# Nanobody design against a bacterial BPL/LPL catalytic domain-containing protein

Target sequence: MPWLFRDTGCRTGSYNMEYDESLAKTLLVSDHAFVVRVYGWHPPAISLGWHQDVSEIDIDAAATAGIDVVRRPTGGRAILHSDEVTYSVVMVASQKGVLSVYQSISEALTRGLRALGAPVVLEKSQPHFPSLYRSPSSVACFASAARYEIQISGRKLVGSAQRRYARPDGQEVVLQHGSILLGNDHLRIVDFMKHLDGDQRVRMREELREKTIDLSSALGRVVKSEEVILALRKGFEEAWGIVFSANGGQEAGETAAGRGAGIV

Starting nanobody (VHH): EVQLVESGGGLVQPGRSLTLSCAASGFTFSNYLMGWYRQAPGKQRELVAAIVDKYTKYADSVKGRFTISRDNAKNSIYLQMNSLRPEDTALYYCAAIDIIGSGKKYWGQGTQVTVSS

Predicted starting complex, target first:
């Protein structure tokens, strides 16, 4: 199965989420290539998890700040996408469980980030059973316990979420996407959460600061998205033993997703 | 409640054409993959064609002869069957597959297609 590596640049929140979902839907009915995509967000965007209540977000504050609000096809909690490199992987599951695919992607990301000089550790401890999850479905990006979490000095660098789609033949399409933090602008999300008083907002910001880290802070320099993208491409190639097909695998004005007709 | 109602089956001669229809209700198409399956006597039910959004898939035995389509305004899917062969004789089922949830399949009651001279 051929693999494509796509850098789609910075796009709106709607574009990015529709692109990932369209790639997954294409694989439900076809034998198209598997895709690793990297992208950014312009304007910055808050993405809500699939089951998350939109009333948790202060839509008016986000609009005033020029921040998109979108829903993603994966579960978890809201994230402010700004100073980051976002990745996505769309593939057919080869009979591996959720943790197997998550582990494979995390190992590839770790390989790339280490080659960049980041002192990342892939946390391999036993998964915790989150008995506290009542209505939302999946492991959240930055606040939930997860096996194969990518950390620097015990602080989360990469927040990921996975969705599976059932194929007619009994296999599954996997969509996994996540944020690799370049800076700490993600902390601003507390300013766009509804139903927090001032003390709760301060505590949430403190917790996020303590539990997360970005590449620029970890490396003591400004880390550019372009260097991360190159490192990730190499990390996937080396960890998976693959060679990506040439970039630009789509005709002008079309994407593999199809939703982007007239966009790109 | 998901409901699927097939129509358009019948007896036809080899080489002729037939169009099957499936009217669906009780769900939103965007969350479901729609398809046609068939079951010949003594055989297992097999996928004939599937559609999600604009993307389609066909069993190898029907490629180039059968075309699946959907009409979202009528909540319906169709199977245009050309160049029919005796081997196409089967009970044809409309199916809806919950691609976001557990992969649960919903079935119609089926419509018989018999290709015989």
């Amino acid at each position: 199965m051929p693999w494509l590596f796509r850098d789609t640049g910075c796009r709106t929140g709607s574009y990015n989420m529709e692109y990932d979902e369209s790639l997954a839907k294409t694989l439900l009915v076809s034998d198209h290539a598997f895709v690793v995509r990297v992208y950014g967000w312009h304007p910055p965007a808050i993405s809500l998890g699939w089951h998350q209540d939109v009333s948790e977000i202060d839509i008016d504050a986000a609009a005033t700040a020029g921040i998109d609000v979108v829903r993603r096809p994966t579960g978890g909690r809201a994230i402010l996408h700004s100073d980051e490199v976002t990745y996505s992987v769309v593939m057919v599951a080869s009979q591996k469980g959720v943790l197997s695919v998550y582990q494979s992607i995390s190992e590839a990301l770790t390989r790339g980030l280490r080659a960049l000089g980041a002192p990342v550790v892939l946390e391999k401890s036993q998964p915790h059973f989150p008995s506290l999850y009542r209505s939302p479905s999946s492991v959240a990006c930055f606040a939930s316990a997860a096996r194969y979490e990518i950390q620097i000095s015990g602080r989360k660098l990469v927040g990921s979420a996975q969705r599976r789609y059932a194929r007619p033949d009994g296999q599954e399409v996997v969509l996994q996407h996540g944020s690799i933090l370049l800076g700490n602008d993600h902390l601003r999300i507390v300013d766009f959460m509804k139903h927090l008083d001032g003390d709760q907002r301060v505590r949430m910001r403190e917790e996020l600061r303590e539990k997360t880290i970005d590449l620029s802070s970890a490396l003591g320099r400004v880390v550019k998205s372009e260097e991360v993208i190159l490192a990730l491409r190499k990390g996937f190639e080396e960890a998976w033993g693959i060679v990506f097909s040439a970039n630009g695998g789509q005709e002008a004005g079309e994407t593999a997703a199809g939703r982007g007709a007239g966009i790109v | 409640e998901v409901q699927l109602v097939e129509s358009g089956g019948g007896l036809v001669q080899p080489g002729r054409s037939l169009t099957l229809s499936c009217a669906a209700s009780g769900f939103t198409f965007s969350n479901y993959l729609m398809g046609w399956y068939r079951q010949a006597p003594g055989k297992q039910r097999e996928l004939v064609a599937a559609i999600v959004d604009k993307y389609t898939k066909y069993a190898d035995s029907v490629k180039g002869r059968f075309t699946i389509s959907r009409d979202n305004a009528k909540n319906s899917i169709y199977l245009q069957m050309n160049s029919l062969r005796p081997e196409d004789t089967a009970l044809y089922y409309c199916a809806a597959i919950d691609i976001i949830g557990s992969g649960k399949k919903y079935w119609g009651q089926g419509t018989q297609v018999t290709v015989s001279s």

The site on this BPL/LPL catalytic domain-containing protein comprised a helical stretch carrying S22, K25, T26, L28 and V29, a strand from R163 to R167, and nearby loop residues such as P168. Numbering is sequential along each chain and follows no antibody scheme. At the start, the binder's CDR2 lay against the helix, CDR1 reached target P168, and CDR3 met the strand, L28 and P168.

All structures and binding outcomes here were predicted by computation, and none came from an assay. Each step was made on the running best, initially the starting nanobody, and compared with it.

## Step 1: V52F

Binder V52, in CDR2, rested against target L28. With phenylalanine in its place, the design was predicted to bind worse, and the change was dropped. The variant could not be placed reliably on the target. The ring may have been too large for a space beside the helix that suited valine.

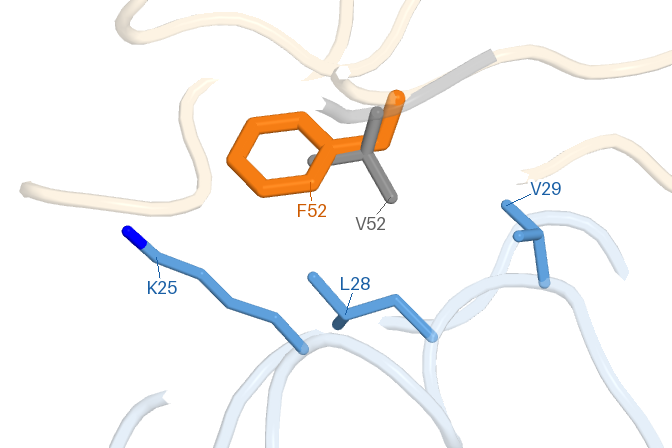
Binder change V52F, with the old side chain in gray, the new one in orange, and target K25, L28 and V29 in blue. Only one of the repeated predictions is pictured each time, with dashes for its possible hydrogen bonds; the text follows the consensus of the predictions, so the two can differ.

## Step 2: I99N

In CDR3, binder I99 packed against target L28 and Y165 and shared a backbone hydrogen bond with A166. The predicted effect of asparagine was negative, so isoleucine stayed. No dependable pose emerged. Asparagine lacks isoleucine's methyl groups and its branching at the beta carbon, which probably aided packing and an extended backbone.

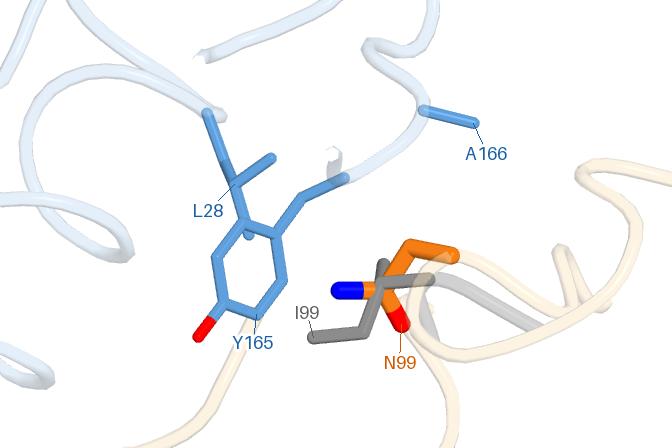
Binder change I99N with target L28, Y165 and A166.

## Step 3: G103Y

Binder G103, also in CDR3, only grazed target A166. The tyrosine variant was predicted to bind far worse and was discarded. Its position on the target was uncertain. Glycine takes little room and permits unusual backbone angles, and the loop may have needed either property.

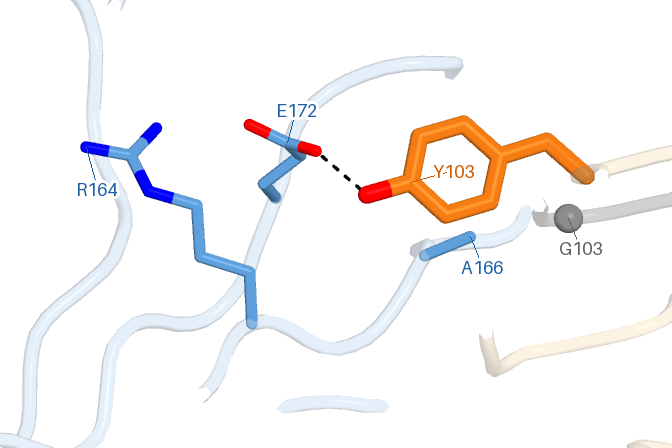
Binder change G103Y with target R164, A166 and E172.

## Step 4: S30L and K57V

Binder S30, in CDR1, had no lasting target contact, while K57, in CDR2, lay against target V29 and near the like charge of R167. Together the changes had a large negative predicted effect, and neither was kept. No convincing complex was obtained. Valine would remove the repulsion but might be too short to preserve the packing, although the leucine could also have been responsible.

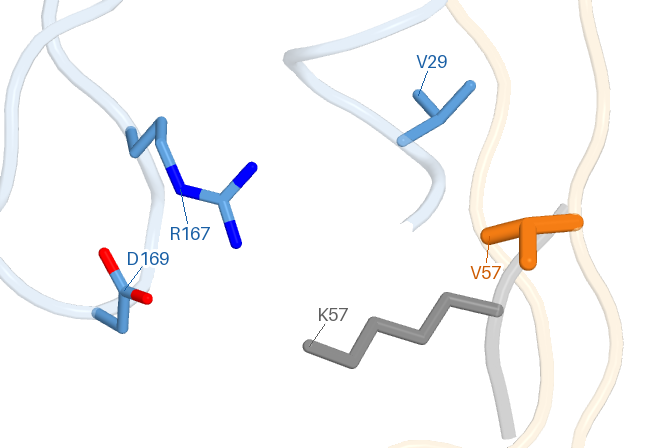
Binder change K57V with target V29, R167 and D169.

## Step 5: T56A

Binder T56, in CDR2, made marginal contact with target V29. The alanine variant was predicted to bind about as well, and the running best kept threonine. Alanine brushed V29 just as lightly, suggesting that the threonine side chain contributed little.

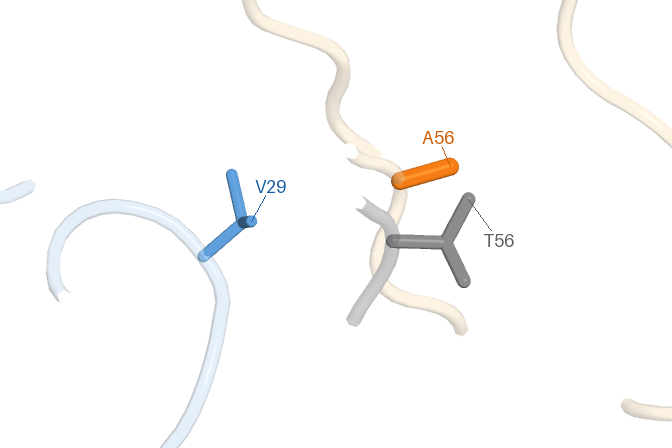
Binder change T56A beside target V29.

## Step 6: D53W and K54Y

In CDR2, binder D53 packed against target K25 and formed a salt bridge with it, whereas K54 had no regular partner. With both made aromatic, the design was predicted to bind much worse and was set aside. It had no trustworthy pose. Losing the charge that paired with K25 was a plausible cause, but neither change was tested alone.

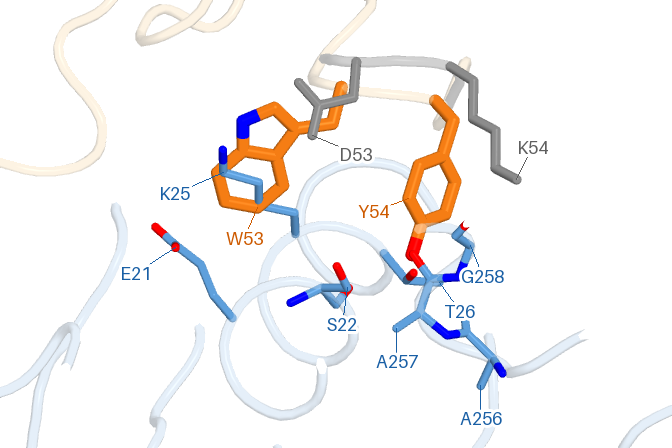
Binder changes D53W and K54Y laid onto the earlier design's pose, with target residues including S22, K25, T26 and A256 to G258.

## Step 7: K54L and G103S

This step replaced binder K54, which made no steady target contact, and G103, which skimmed target A166. The predicted effect was strongly negative, leaving the running best unchanged. The pose was too uncertain to interpret. As in step 3, CDR3 may have needed its glycine, though K54L could have contributed.

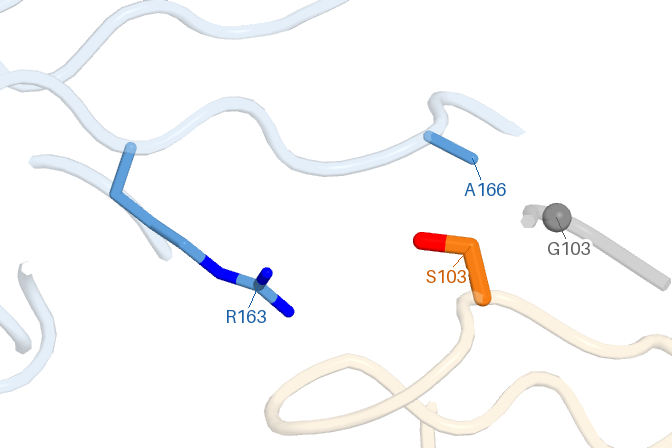
Binder change G103S with target R163 and A166.

## Step 8: T56V, I97V and D98T

Binder I97, in CDR3, leaned on target P168, while T56 and D98 lightly touched target V29 and A166, respectively. The triple variant was predicted to bind far worse and was not retained. No reliable contacts could be assigned. A shorter residue at 97 might have covered the proline less well, or the aspartate might have supported the loop's shape.

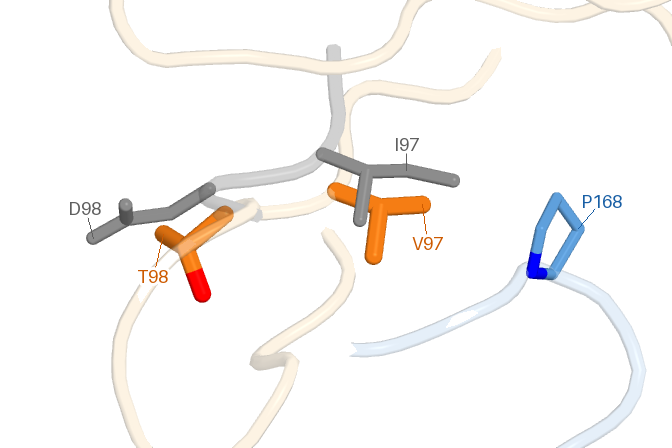
Binder changes I97V and D98T with target P168.

## Step 9: L33W

Binder L33, in CDR1, sat against target P168. Tryptophan had a large positive predicted effect, and this variant became the running best.

W33 kept the P168 contact, added packing against target L28 and formed a hydrogen bond to the L28 backbone. The indole probably suited this spot because it combines a broad nonpolar face, able to span both residues, with an NH donor. Elsewhere, binder Y55 traded packing on target T26 and V29 for S22, and binder K57 was no longer close to target R167.

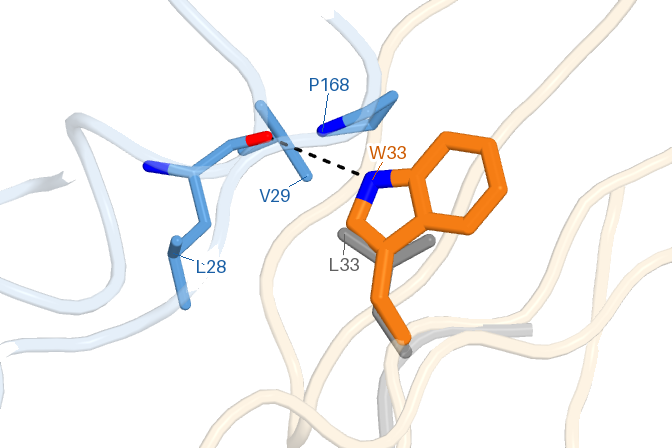
Binder change L33W with target L28, V29 and P168.

## Step 10: W33L, T56I and I97T

Binder W33 bridged target L28 and P168, T56 grazed V29, and I97 packed against P168. Changing all three gave a design predicted to bind far worse, which was dropped.

Leucine still reached L28 and P168 but could not supply the hydrogen bond. Binder T97 only brushed target A166 and P168, and I56 remained peripheral. Weaker contacts at 33 and 97 probably outweighed the new packing of binder K105 on P168.

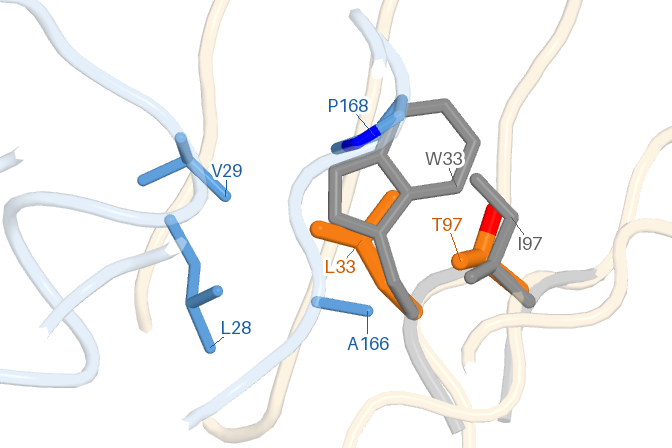
Binder changes W33L and I97T with target L28, V29, A166 and P168.

## Step 11: W33M, K57L and D98Y

Here binder W33, with its contacts to target L28 and P168, was replaced along with K57, which lay on V29, and D98, which skimmed A166. The predicted effect was heavily negative, and the running best stood. The variant lacked a credible pose. Methionine cannot donate the indole's hydrogen bond, a possible cause that could not be separated from the other two changes.

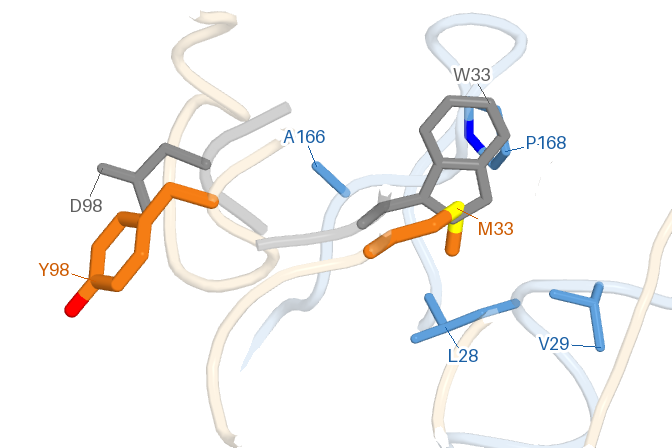
Binder changes W33M and D98Y with target L28, V29, A166 and P168.

## Step 12: I99T and I100D

Binder I99 packed on target L28 and Y165 and bonded to the A166 backbone, while its CDR3 neighbor I100 scarcely reached target W50 and R163. The variant was predicted to bind better, and both changes were carried forward.

D100 formed a salt bridge with R163, and T99 preserved the contacts of isoleucine. Unlike the asparagine of step 2, threonine retains beta branching and a methyl group, which may explain why it fitted. Binder K105 also gained packing on target P168, while W33 lost its packing on L28. The new charge pair was a likely contributor, but it was never isolated.

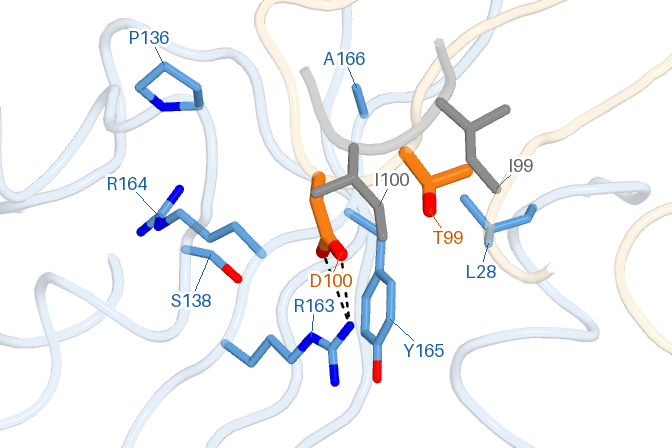
Binder changes I99T and I100D with target residues including L28, R163, Y165 and A166.

## Step 13: K105I

Binder K105, in CDR3, now rested on target P168. For isoleucine the predicted effect was negative, so lysine remained. I105 packed on the same proline, and the contacts did not explain the difference.

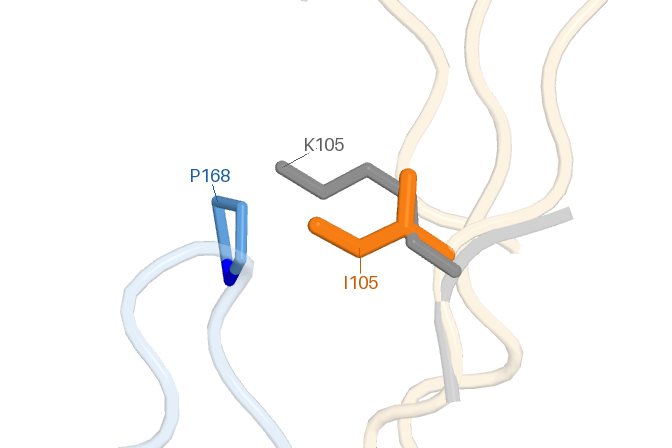
Binder change K105I beside target P168.

## Step 14: N31T, T56Y and Y58S

Neither binder N31, in CDR1, nor Y58, in CDR2, consistently touched the target, and T56 only brushed target V29. This combination was predicted to bind better and became the running best.

The new residues were no more engaged than the old ones, but the pose shifted. Binder W33 regained packing on target L28, binder A50 met V29, and K105 formed a hydrogen bond to the P168 backbone. The benefit thus appeared indirect and could not be assigned to one change.

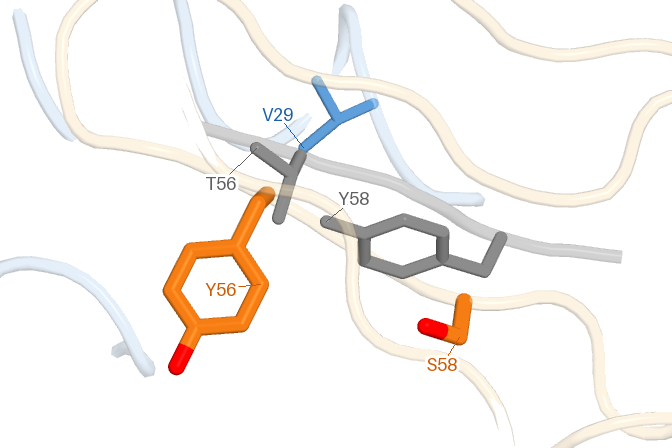
Binder changes T56Y and Y58S with target V29.

## Step 15: Y55N

Binder Y55, in CDR2, lay across target S22 and K25. With asparagine there, the design was predicted to bind worse, and tyrosine was retained. In a shifted pose, N55 kept the K25 contact and hydrogen-bonded to target T26 but lost S22. The new bond apparently did not make up for the ring's broader coverage of the helix.

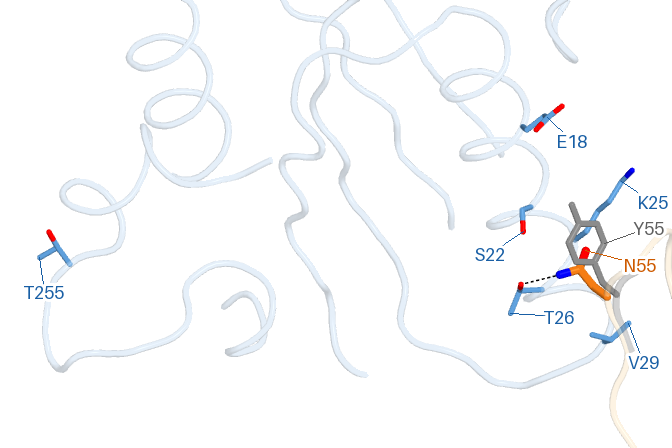
Binder change Y55N with target residues including S22, K25 and T26.

## Step 16: W33A

Binder W33 packed against target L28 and P168 and hydrogen-bonded to the L28 backbone. Cutting it back to alanine had a large negative predicted effect, and the change was rejected.

A33 hardly reached P168, and the binder moved. Binder Y37 and A50 picked up contacts with P168 and Y55 exchanged target S22 for T26, while A50 lost V29 and V52 lost K25. The tryptophan seemed to help position CDR2 as well as making its own contacts.

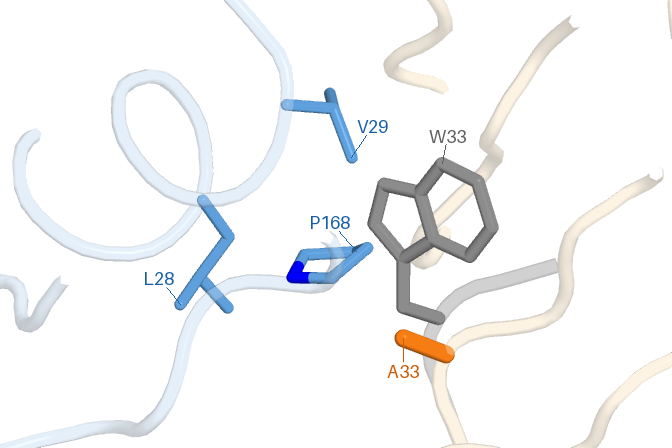
Binder change W33A with target L28, V29 and P168.

## The final design

The overall best came from step 14 and carried N31T, L33W, T56Y, Y58S, I99T and I100D. It was predicted to bind far better than the start, with a confidently modelled interface.

Final sequence: EVQLVESGGGLVQPGRSLTLSCAASGFTFSTYWMGWYRQAPGKQRELVAAIVDKYYKSADSVKGRFTISRDNAKNSIYLQMNSLRPEDTALYYCAAIDTDGSGKKYWGQGTQVTVSS

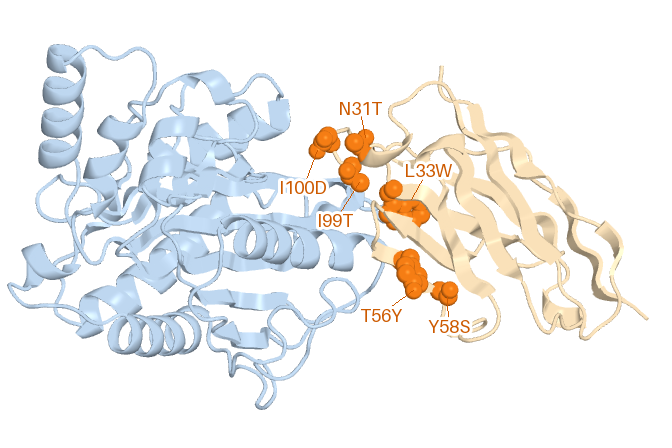
The whole final complex, with the target in pale blue, the binder in pale orange, and side chains that differ from the start as orange spheres.

## What the predictions favored

The clearest preference was for tryptophan at binder position 33, spanning target L28 and P168 and donating a hydrogen bond to the backbone. Along the target helix, the predictions favored compact valine at 52 and an aromatic ring at 55, accompanied by binder D53 paired with target K25, and binder A50 and K57 against V29. In CDR3, the favored design had a beta-branched residue at 99 bonded backbone to backbone with target A166, an acidic residue at 100 facing R163, and I97 and K105 on P168. Binder position 56 tolerated both small and large side chains.

The predictions disfavored a smaller residue at binder position 33, phenylalanine at 52, asparagine at 55 or 99, isoleucine at 105, and replacing G103. Variants that altered D53, K54, K57, I97 or D98 were also predicted to bind far worse, but always carried several changes, so the case for keeping each of those residues was less certain.